The target is a protein with a CHCH-like Cx9C domain from Saccharomycetales yeasts, annotated as part of the disulfide relay import system of the mitochondrial intermembrane space. Its site is a mostly helical surface where hydrophobic side chains lie among polar and charged ones.

Target sequence: MDQTKPGFLDQFLLEDISRHCPHQFLSFHQCMTLPQPDPNQCFQQQVDLTKCIKTSVPSFAKIQNECFGKMQAYEACLKMNKSNTKSCSHELQNLRNCAFGTIDK

The binder is a nanobody (VHH), starting from this sequence: DVQLVESGGGLVQAGGSLRLSCAASGFAFLLLATYWGRQAPGKGREWVSGILGDGSSTAYAKSVKGRFTISRDNAKNTLYLQMNNLKPEDTALYYCARVAFGPGIKTYWGQGTQVTVSS

The two are predicted to dock like this:
């Protein structure tokens, strides 16, 4: 049924990512569990995972397709408000609501 | 960008406890990981503890394992660090970080909260 819990969309997407990007997901997690002097030390793993999500994850592709306008609005808002992303909370909520509706089908 | 605000730092005697909070204003599209780091005077940054993925996987630096507990409240968009049995070497600026996807993967940083442990 309709799930409005804050973590539901994240859990669904993470499961789909792990299914379709298993190597990139594993490499990211393994890197993030190692003691590190620099928090950005996993940058390459982050880049590889991002590329895989955008190219190989069916649920992300559906969201990109059905929620394109809302995704563009959120990205544009972030560019305009780099120092205060709180001002983009409405655009983010619209995008997340659209994404939730997409995966709930 | 998500803005992160740490709180709960202060001066505490050795053996004492503190609970740090990190409140995020706003959400990224997909949260991949959150963690605490610290920086002691005259030293580099040290990773302390993290929560990965959907919150089911946690990890700790050896120096804090058994004494510190990380937790996350996704409904409140807040990360916590319970610090027990504090030692003078735990004195540092503690900061939180979030790694999120949307668009692309980006790391967001807090400015930190000072913890000072007296002997």
């Amino acid at each position: 049924m309709d799930q409005t819990k804050p973590g539901f969309l994240d859990q669904f997407l993470l499961e789909d990512i792990s299914r379709h990007c298993p190597h990139q997901f594993l490499s990211f997690h393994q890197c993030m569990t190692l003691p590190q002097p620099d928090p950005n030390q996993c940058f390459q793993q982050q880049v590889d995972l991002t590329k895989c999500i955008k190219t190989s994850v069916p649920s992300f592709a559906k969201i990109q397709n059905e929620c394109f306008g809302k995704m563009q609005a959120y990205e544009a808002c972030l560019k305009m408000n780099k120092s205060n992303t709180k001002s983009c909370s409405h655009e983010l909520q619209n995008l997340r609501n659209c994404a939730f509706g997409t995966i709930d089908k | 960008d998500v803005q992160l605000v740490e709180s709960g730092g202060g001066l505490v005697q050795a053996g004492g406890s503190l609970r740090l909070s990190c409140a995020a204003s706003g959400f990224a599209f997909l949260l991949l990981a959150t963690y605490w780091g610290r920086q002691a005077p005259g030293k580099g940054r040290e990773w302390v503890s993290g929560i990965l993925g959907d919150g089911s996987s946690t990890a700790y630096a050896k120096s804090v394992k058994g004494r510190f507990t990380i937790s996350r409240d996704n409904a409140k968009n807040t990360l916590y660090l319970q610090m027990n049995n504090l030692k003078p070497e735990d004195t540092a600026l503690y900061y939180c970080a979030r790694v999120a996807f949307g668009p692309g993967i980006k790391t967001y940083w807090g400015q930190g909260t000072q913890v000072t442990v007296s002997s």

Every structure and outcome here is a computational prediction, and none is measured. Residues are numbered sequentially along each chain, not by an antibody scheme, and all mutations are in the nanobody.

## Mutant 1: Leu30→Asn, Leu31→Tyr, Leu52→Tyr

In CDR1, Leu30 rests against target Asp10, Leu13 and Leu14, while Leu31 grazes Leu14. Leu52 in CDR2 contacts target His29 and Met32. The mutant scores below the starting design, which remains the current lead. It has no reliable pose. Lost hydrophobic contact is a plausible cause, but the mutations cannot be separated.

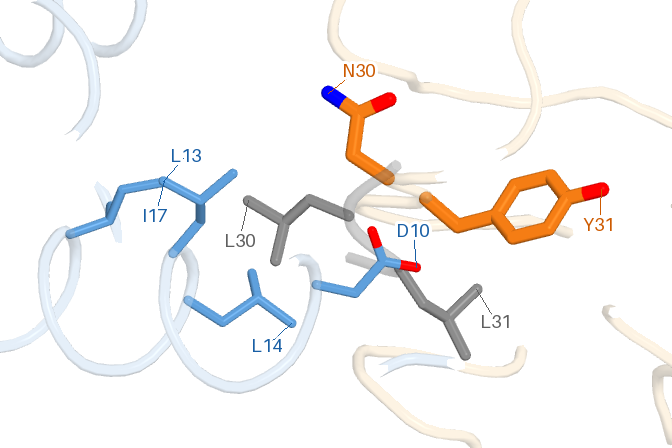
Leu30→Asn and Leu31→Tyr, with old side chains gray, new ones orange, and target Asp10, Leu13, Leu14 and Ile17 blue. The close-ups each come from a single predicted structure, whose polar contacts are dashed; a bond that most other predictions lack is treated as absent in the text.

## Mutant 2: Asp54→Tyr, Pro103→Gln

Asp54 in CDR2 only brushes target Gln11 and Leu14, and Pro103 in CDR3 lies against target Glu75. The mutant scores level with the current lead and is not kept. Tyr54 reaches target Pro6 and Asp10, Gln103 keeps Glu75 and adds a backbone hydrogen bond to target Lys54, and nanobody Phe29 picks up target Phe60. Why these contacts bring no gain is unclear.

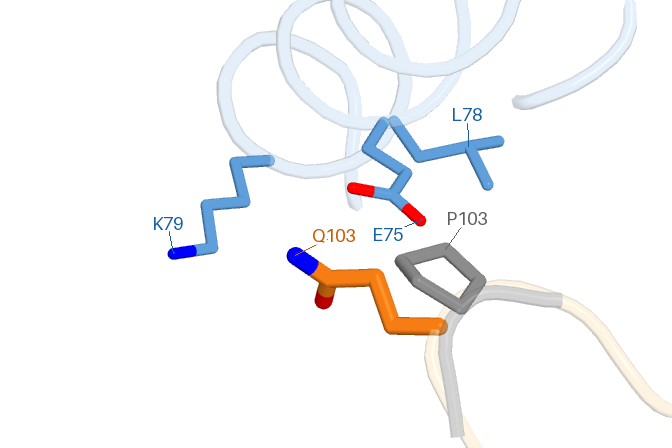
Pro103→Gln with target Glu75, Leu78 and Lys79.

## Mutant 3: Leu32→Val, Ala33→Leu, Val99→Thr

Leu32 in CDR1 and Val99 in CDR3 both contact target Phe28, and Ala33 just reaches target Phe28 and Met32. This mutant is predicted to bind worse than the current lead, and its placement is uncertain. Reshaping the side chains around the aromatic ring and adding a hydroxyl may spoil a nonpolar fit.

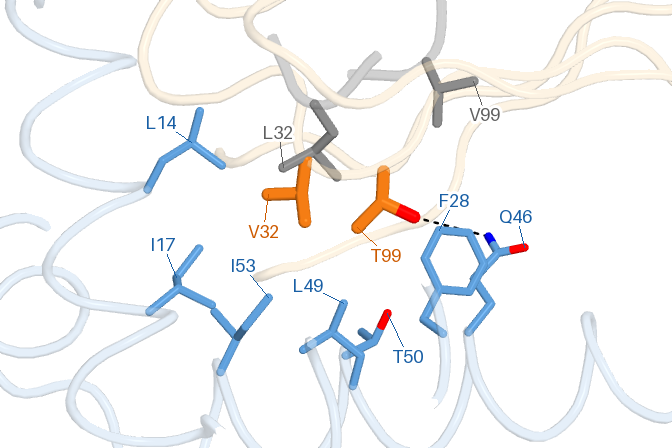
Leu32→Val and Val99→Thr with target residues including Ile17, Phe28 and Leu49.

## Mutant 4: Leu30→Asp

Only Leu30 changes, at its contact with target Asp10, Leu13 and Leu14. The mutant scores below the current lead and yields no dependable complex. Aspartate probably suits the two leucines poorly, and its negative charge may repel Asp10.

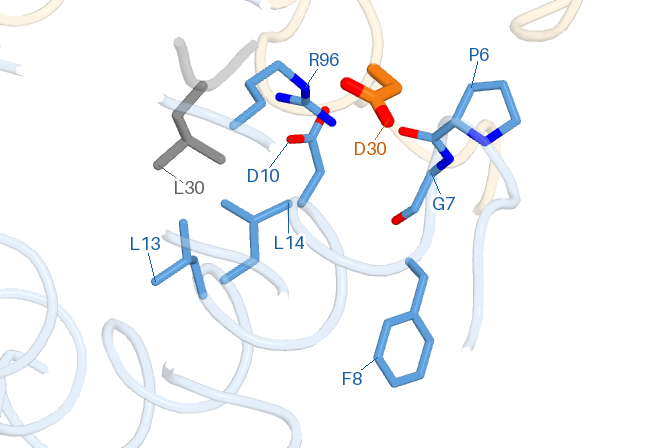
Leu30→Asp laid onto the earlier design's pose, with target residues including Asp10, Leu13 and Leu14.

## Mutant 5: Leu31→Lys, Leu52→Asp, Gly104→Pro

Leu31 lightly touches target Leu14, Leu52 sits on target His29 and Met32, and Gly104 in CDR3 skims target Thr50. Predicted binding is worse than for the current lead. Without a trustworthy pose, both the new charges and proline's restriction of the loop backbone remain possible causes.

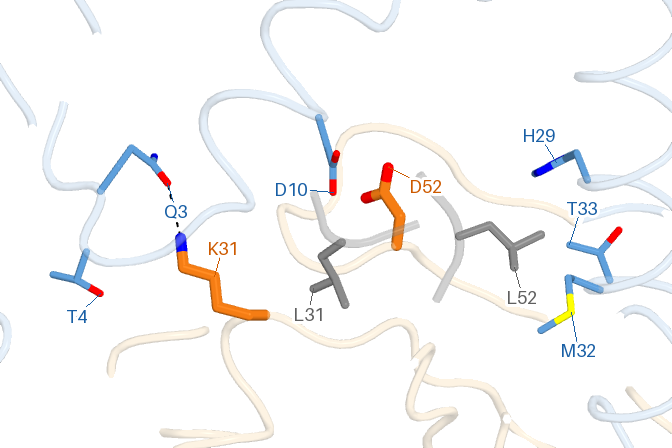
Leu52→Asp and Leu31→Lys with target residues including Asp10, His29 and Met32.

## Mutant 6: Ile105→Val

Ile105 in CDR3 lies against Gln46 and Leu49 on a target helix. The mutant scores far above the current lead and replaces it. Val105 keeps both contacts and adds target Thr50, with which it also forms a backbone hydrogen bond. Elsewhere, nanobody Thr107 gains a backbone hydrogen bond to target Gln46, and Asp54 meets target Gln11. Valine is branched and nonpolar like isoleucine but one carbon smaller, which likely lets the loop settle closer to the helix.

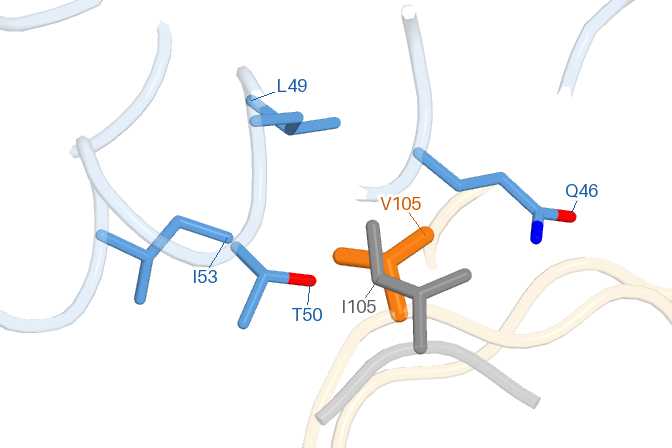
Ile105→Val with target Gln46, Leu49, Thr50 and Ile53.

## Mutant 7: Leu30→Ile, Leu31→Val, Gly53→Ala

Leu30 now contacts target Asp10 and Leu13, while Leu31 and CDR2's Gly53 graze target Leu14. The mutant is predicted to bind far worse than the current lead. Ile30 keeps the same partners, and Val31 and Ala53 make only marginal contact, but the pose shifts and nanobody Phe29 loses target Leu13. Even conservative changes of shape here seem able to unseat a neighbor.

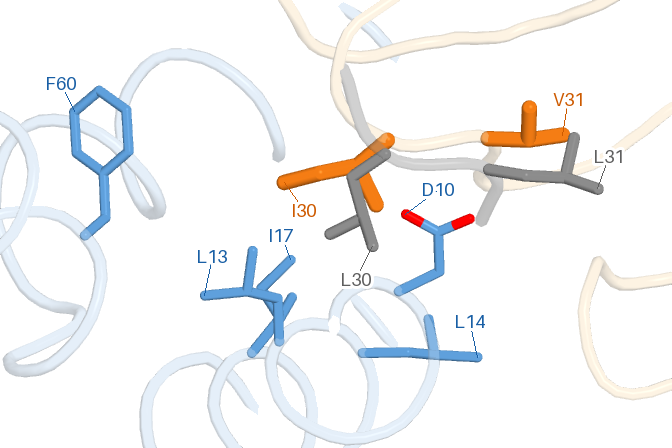
Leu30→Ile and Leu31→Val with target Asp10, Leu13, Leu14, Ile17 and Phe60.

## Mutant 8: Val99→Ala

Val99 leans on target Phe28. With alanine there, the design scores far below the current lead and cannot be placed reliably. In this background, removing two methyl groups may leave too little nonpolar surface against the ring.

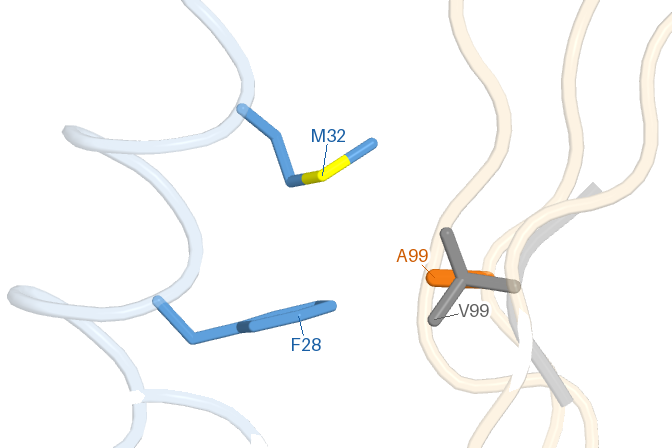
Val99→Ala with target Phe28 and Met32.

## Mutant 9: Leu30→Thr, Leu32→Trp, Val105→Leu

Leu30 contacts target Asp10 and Leu13, and Leu32 now only brushes target Leu14, Ile17 and Leu49. Val105 fits against target Gln46, Leu49 and Thr50. The mutant scores far below the current lead, with no convincing pose. The larger residues at 32 and 105 may crowd the interface, while threonine offers less hydrophobic surface at 30.

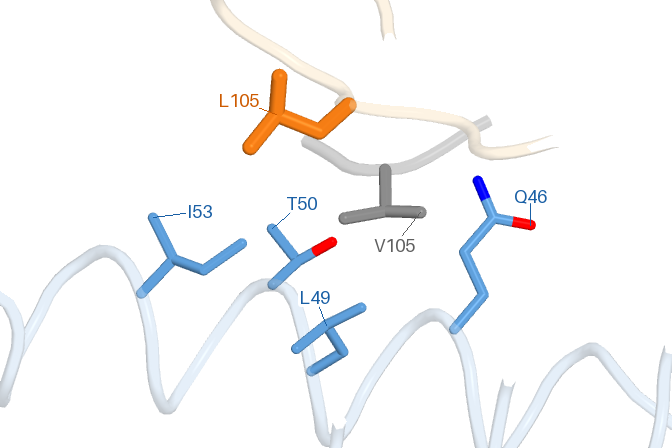
Val105→Leu with target Gln46, Leu49, Thr50 and Ile53.

## Mutant 10: Ala28→Ser, Thr34→Asp, Gly102→Asn

In CDR1, Ala28 just reaches target Tyr74 and Leu92, and Thr34 has no consistent partner. Gly102 in CDR3 skims target Tyr74 and Leu78. The mutant is predicted to bind far better, and all three mutations join the current lead.

Asn102 now lies against target Tyr74 and hydrogen bonds to it, while Ser28 stays peripheral and Asp34 finds no steady contact. Nanobody Pro103 also meets Tyr74, Gln3 meets target Thr85, and Val105 adds a backbone hydrogen bond to target Gln46. Nanobody Asp1 and Thr107 lose backbone hydrogen bonds, and Phe27 leaves target Leu92. Asn102 is the likeliest contributor, since its amide gives the tyrosine a polar partner, but it is not tested alone.

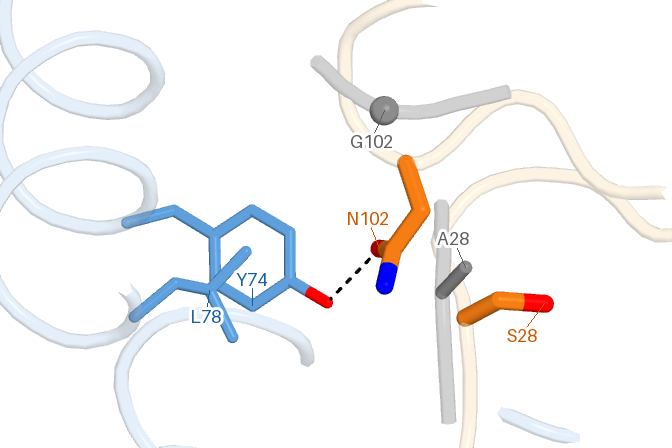
Gly102→Asn and Ala28→Ser with target Tyr74 and Leu78.

## Mutant 11: Val105→Asn

Val105 nestles among target Gln46, Leu49 and Thr50, with backbone hydrogen bonds to Gln46 and Thr50. The mutant scores far below the current lead, and no reliable complex emerges. Asparagine is similar in size, so the likely problem is burying a polar amide beside Leu49.

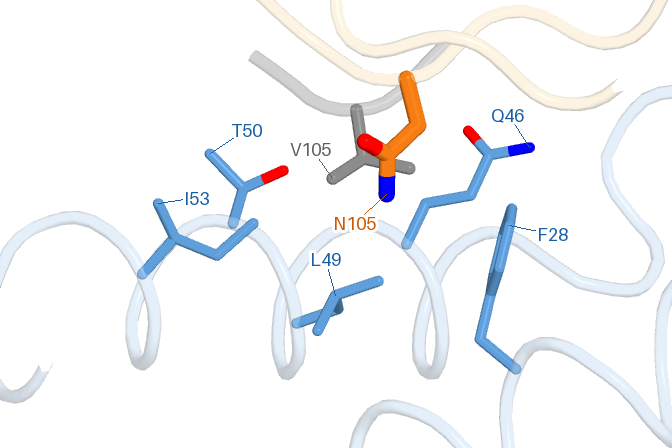
Val105→Asn with target Phe28, Gln46, Leu49, Thr50 and Ile53.

## Mutant 12: Leu30→Lys, Val105→Arg

Leu30 touches target Asp10, Leu13 and Phe60, and Val105 holds target Gln46, Leu49 and Thr50. The pair is predicted to bind far worse than the current lead, and the pose is unresolved. Lysine could in principle pair with Asp10, but long charged chains probably fit these partly hydrophobic patches poorly.

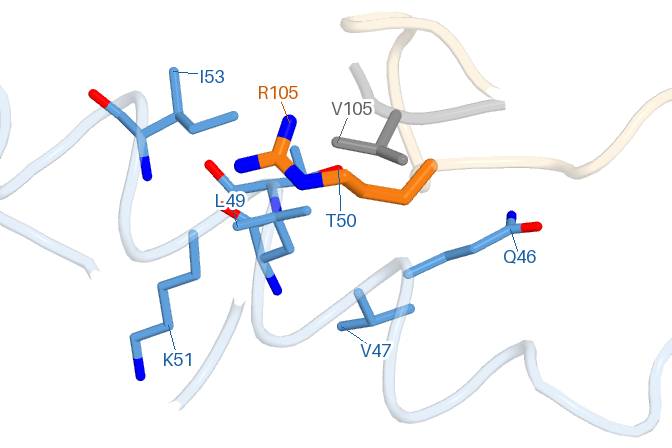
Val105→Arg laid onto the earlier design's pose, with target residues including Gln46, Leu49 and Thr50.

## Mutant 13: Val99→Ala, Thr107→Ile

In CDR3, Val99 contacts target Phe28 and Thr107 hydrogen bonds to target Gln46. The mutant scores above the current lead, and both mutations are carried forward. Ala99 still touches Phe28, Ile107 spreads across target Phe28, Met32 and Gln46, and nanobody Val105 now reaches Phe28 too.

Val99→Ala alone is very costly in mutant 8, so isoleucine may restore the missing nonpolar surface while alanine makes room for it. The background also differs by the mutations of mutant 10, which could contribute.

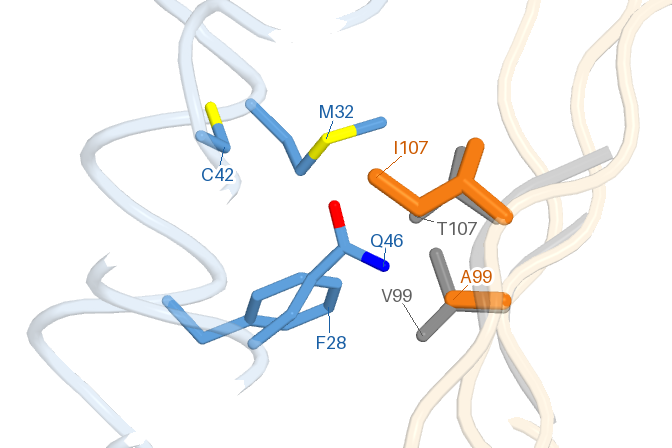
Thr107→Ile and Val99→Ala with target Phe28, Met32, Cys42 and Gln46.

## Mutant 14: Tyr35→Ser

Tyr35 in CDR1 hydrogen bonds to target His29 and rests on Met32. Predicted binding is essentially unchanged, and the current lead keeps tyrosine. Ser35 has no lasting contact with the target, which suggests that the tyrosine's interactions add little overall.

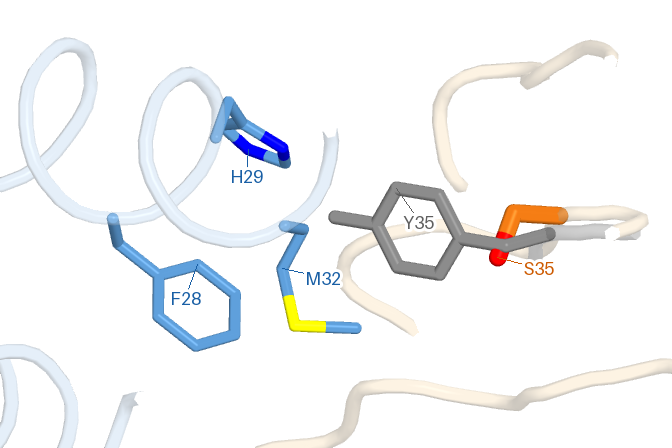
Tyr35→Ser with target Phe28, His29 and Met32.

## Mutant 15: Phe27→Asp, Tyr35→Arg, Gly53→Arg

Phe27 in CDR1 contacts target Thr4, Tyr35 engages target His29 and Met32, and Gly53 grazes target Leu14. The mutant scores below the current lead. Arg35 hydrogen bonds to the Met32 backbone, and Arg53 lies along Leu14 and forms a salt bridge with target Asp10. However, Asp27 makes only glancing contacts, nanobody Leu30 loses target Phe60, and Phe101 loses target Lys54. The lost packing may outweigh the new polar bonds.

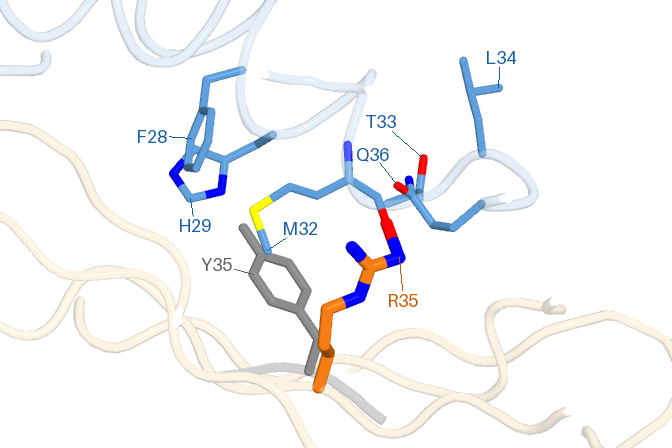
Tyr35→Arg with target residues including His29, Met32 and Thr33.

## Mutant 16: Ser28→Met, Phe29→Ile

Ser28 lightly touches target Tyr74 and Leu92. Its CDR1 neighbor Phe29 sits among target Leu13, Phe60, Leu92, Leu95, Arg96 and Ala99, with a backbone hydrogen bond to Arg96. The mutant is predicted to bind worse than the current lead. Ile29 keeps that bond and Leu95, but trades its other packing for target Met71 and Tyr74, while Met28 stays at the margin. Isoleucine probably cannot span the pocket as the ring does, though Met28 may share the cost.

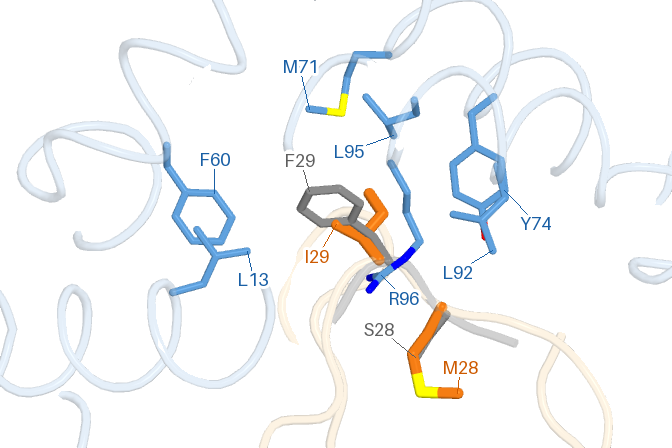
Phe29→Ile and Ser28→Met with target residues including Leu13, Phe60, Met71, Tyr74 and Leu95.

## The final design

Mutant 13 is the best overall and is predicted to bind far better than the start, with a confidently modelled interface. It carries Ala28→Ser, Thr34→Asp, Val99→Ala, Gly102→Asn, Ile105→Val and Thr107→Ile.

Final sequence: DVQLVESGGGLVQAGGSLRLSCAASGFSFLLLADYWGRQAPGKGREWVSGILGDGSSTAYAKSVKGRFTISRDNAKNTLYLQMNNLKPEDTALYYCARAAFNPGVKIYWGQGTQVTVSS

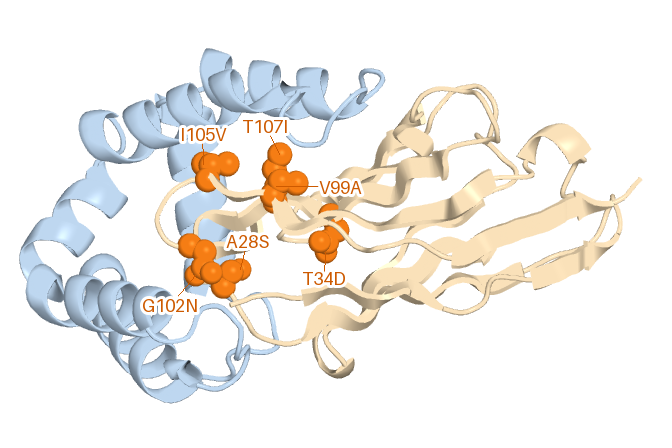
The whole final complex, with the target pale blue, the nanobody pale orange, and side chains that differ from the start as orange spheres.

## What the predictions favor

In CDR1, the predictions favor an aromatic Phe29 in the pocket lined by target Leu13, Phe60 and Leu95, and a hydrophobic Leu30 over target Leu13 and Leu14. Every mutant that replaces Leu30 scores lower, although only aspartate is tested alone.

In CDR3, they favor a compact, nonpolar Val105 with backbone hydrogen bonds to target Gln46 and Thr50. They also favor nonpolar cover for target Phe28, best supplied here by Ala99 together with Ile107. Asn102 offers target Tyr74 a hydrogen bond partner. Phe101, never varied, lies across target Ile53, Lys54 and Phe60.

The predictions argue against polar or charged residues at nanobody positions 30 and 105, extra bulk at 105, and shrinking position 99 without nearby compensation. They give little reason to pursue extra contacts through positions 35, 53 or 54, especially at the expense of a close hydrophobic fit.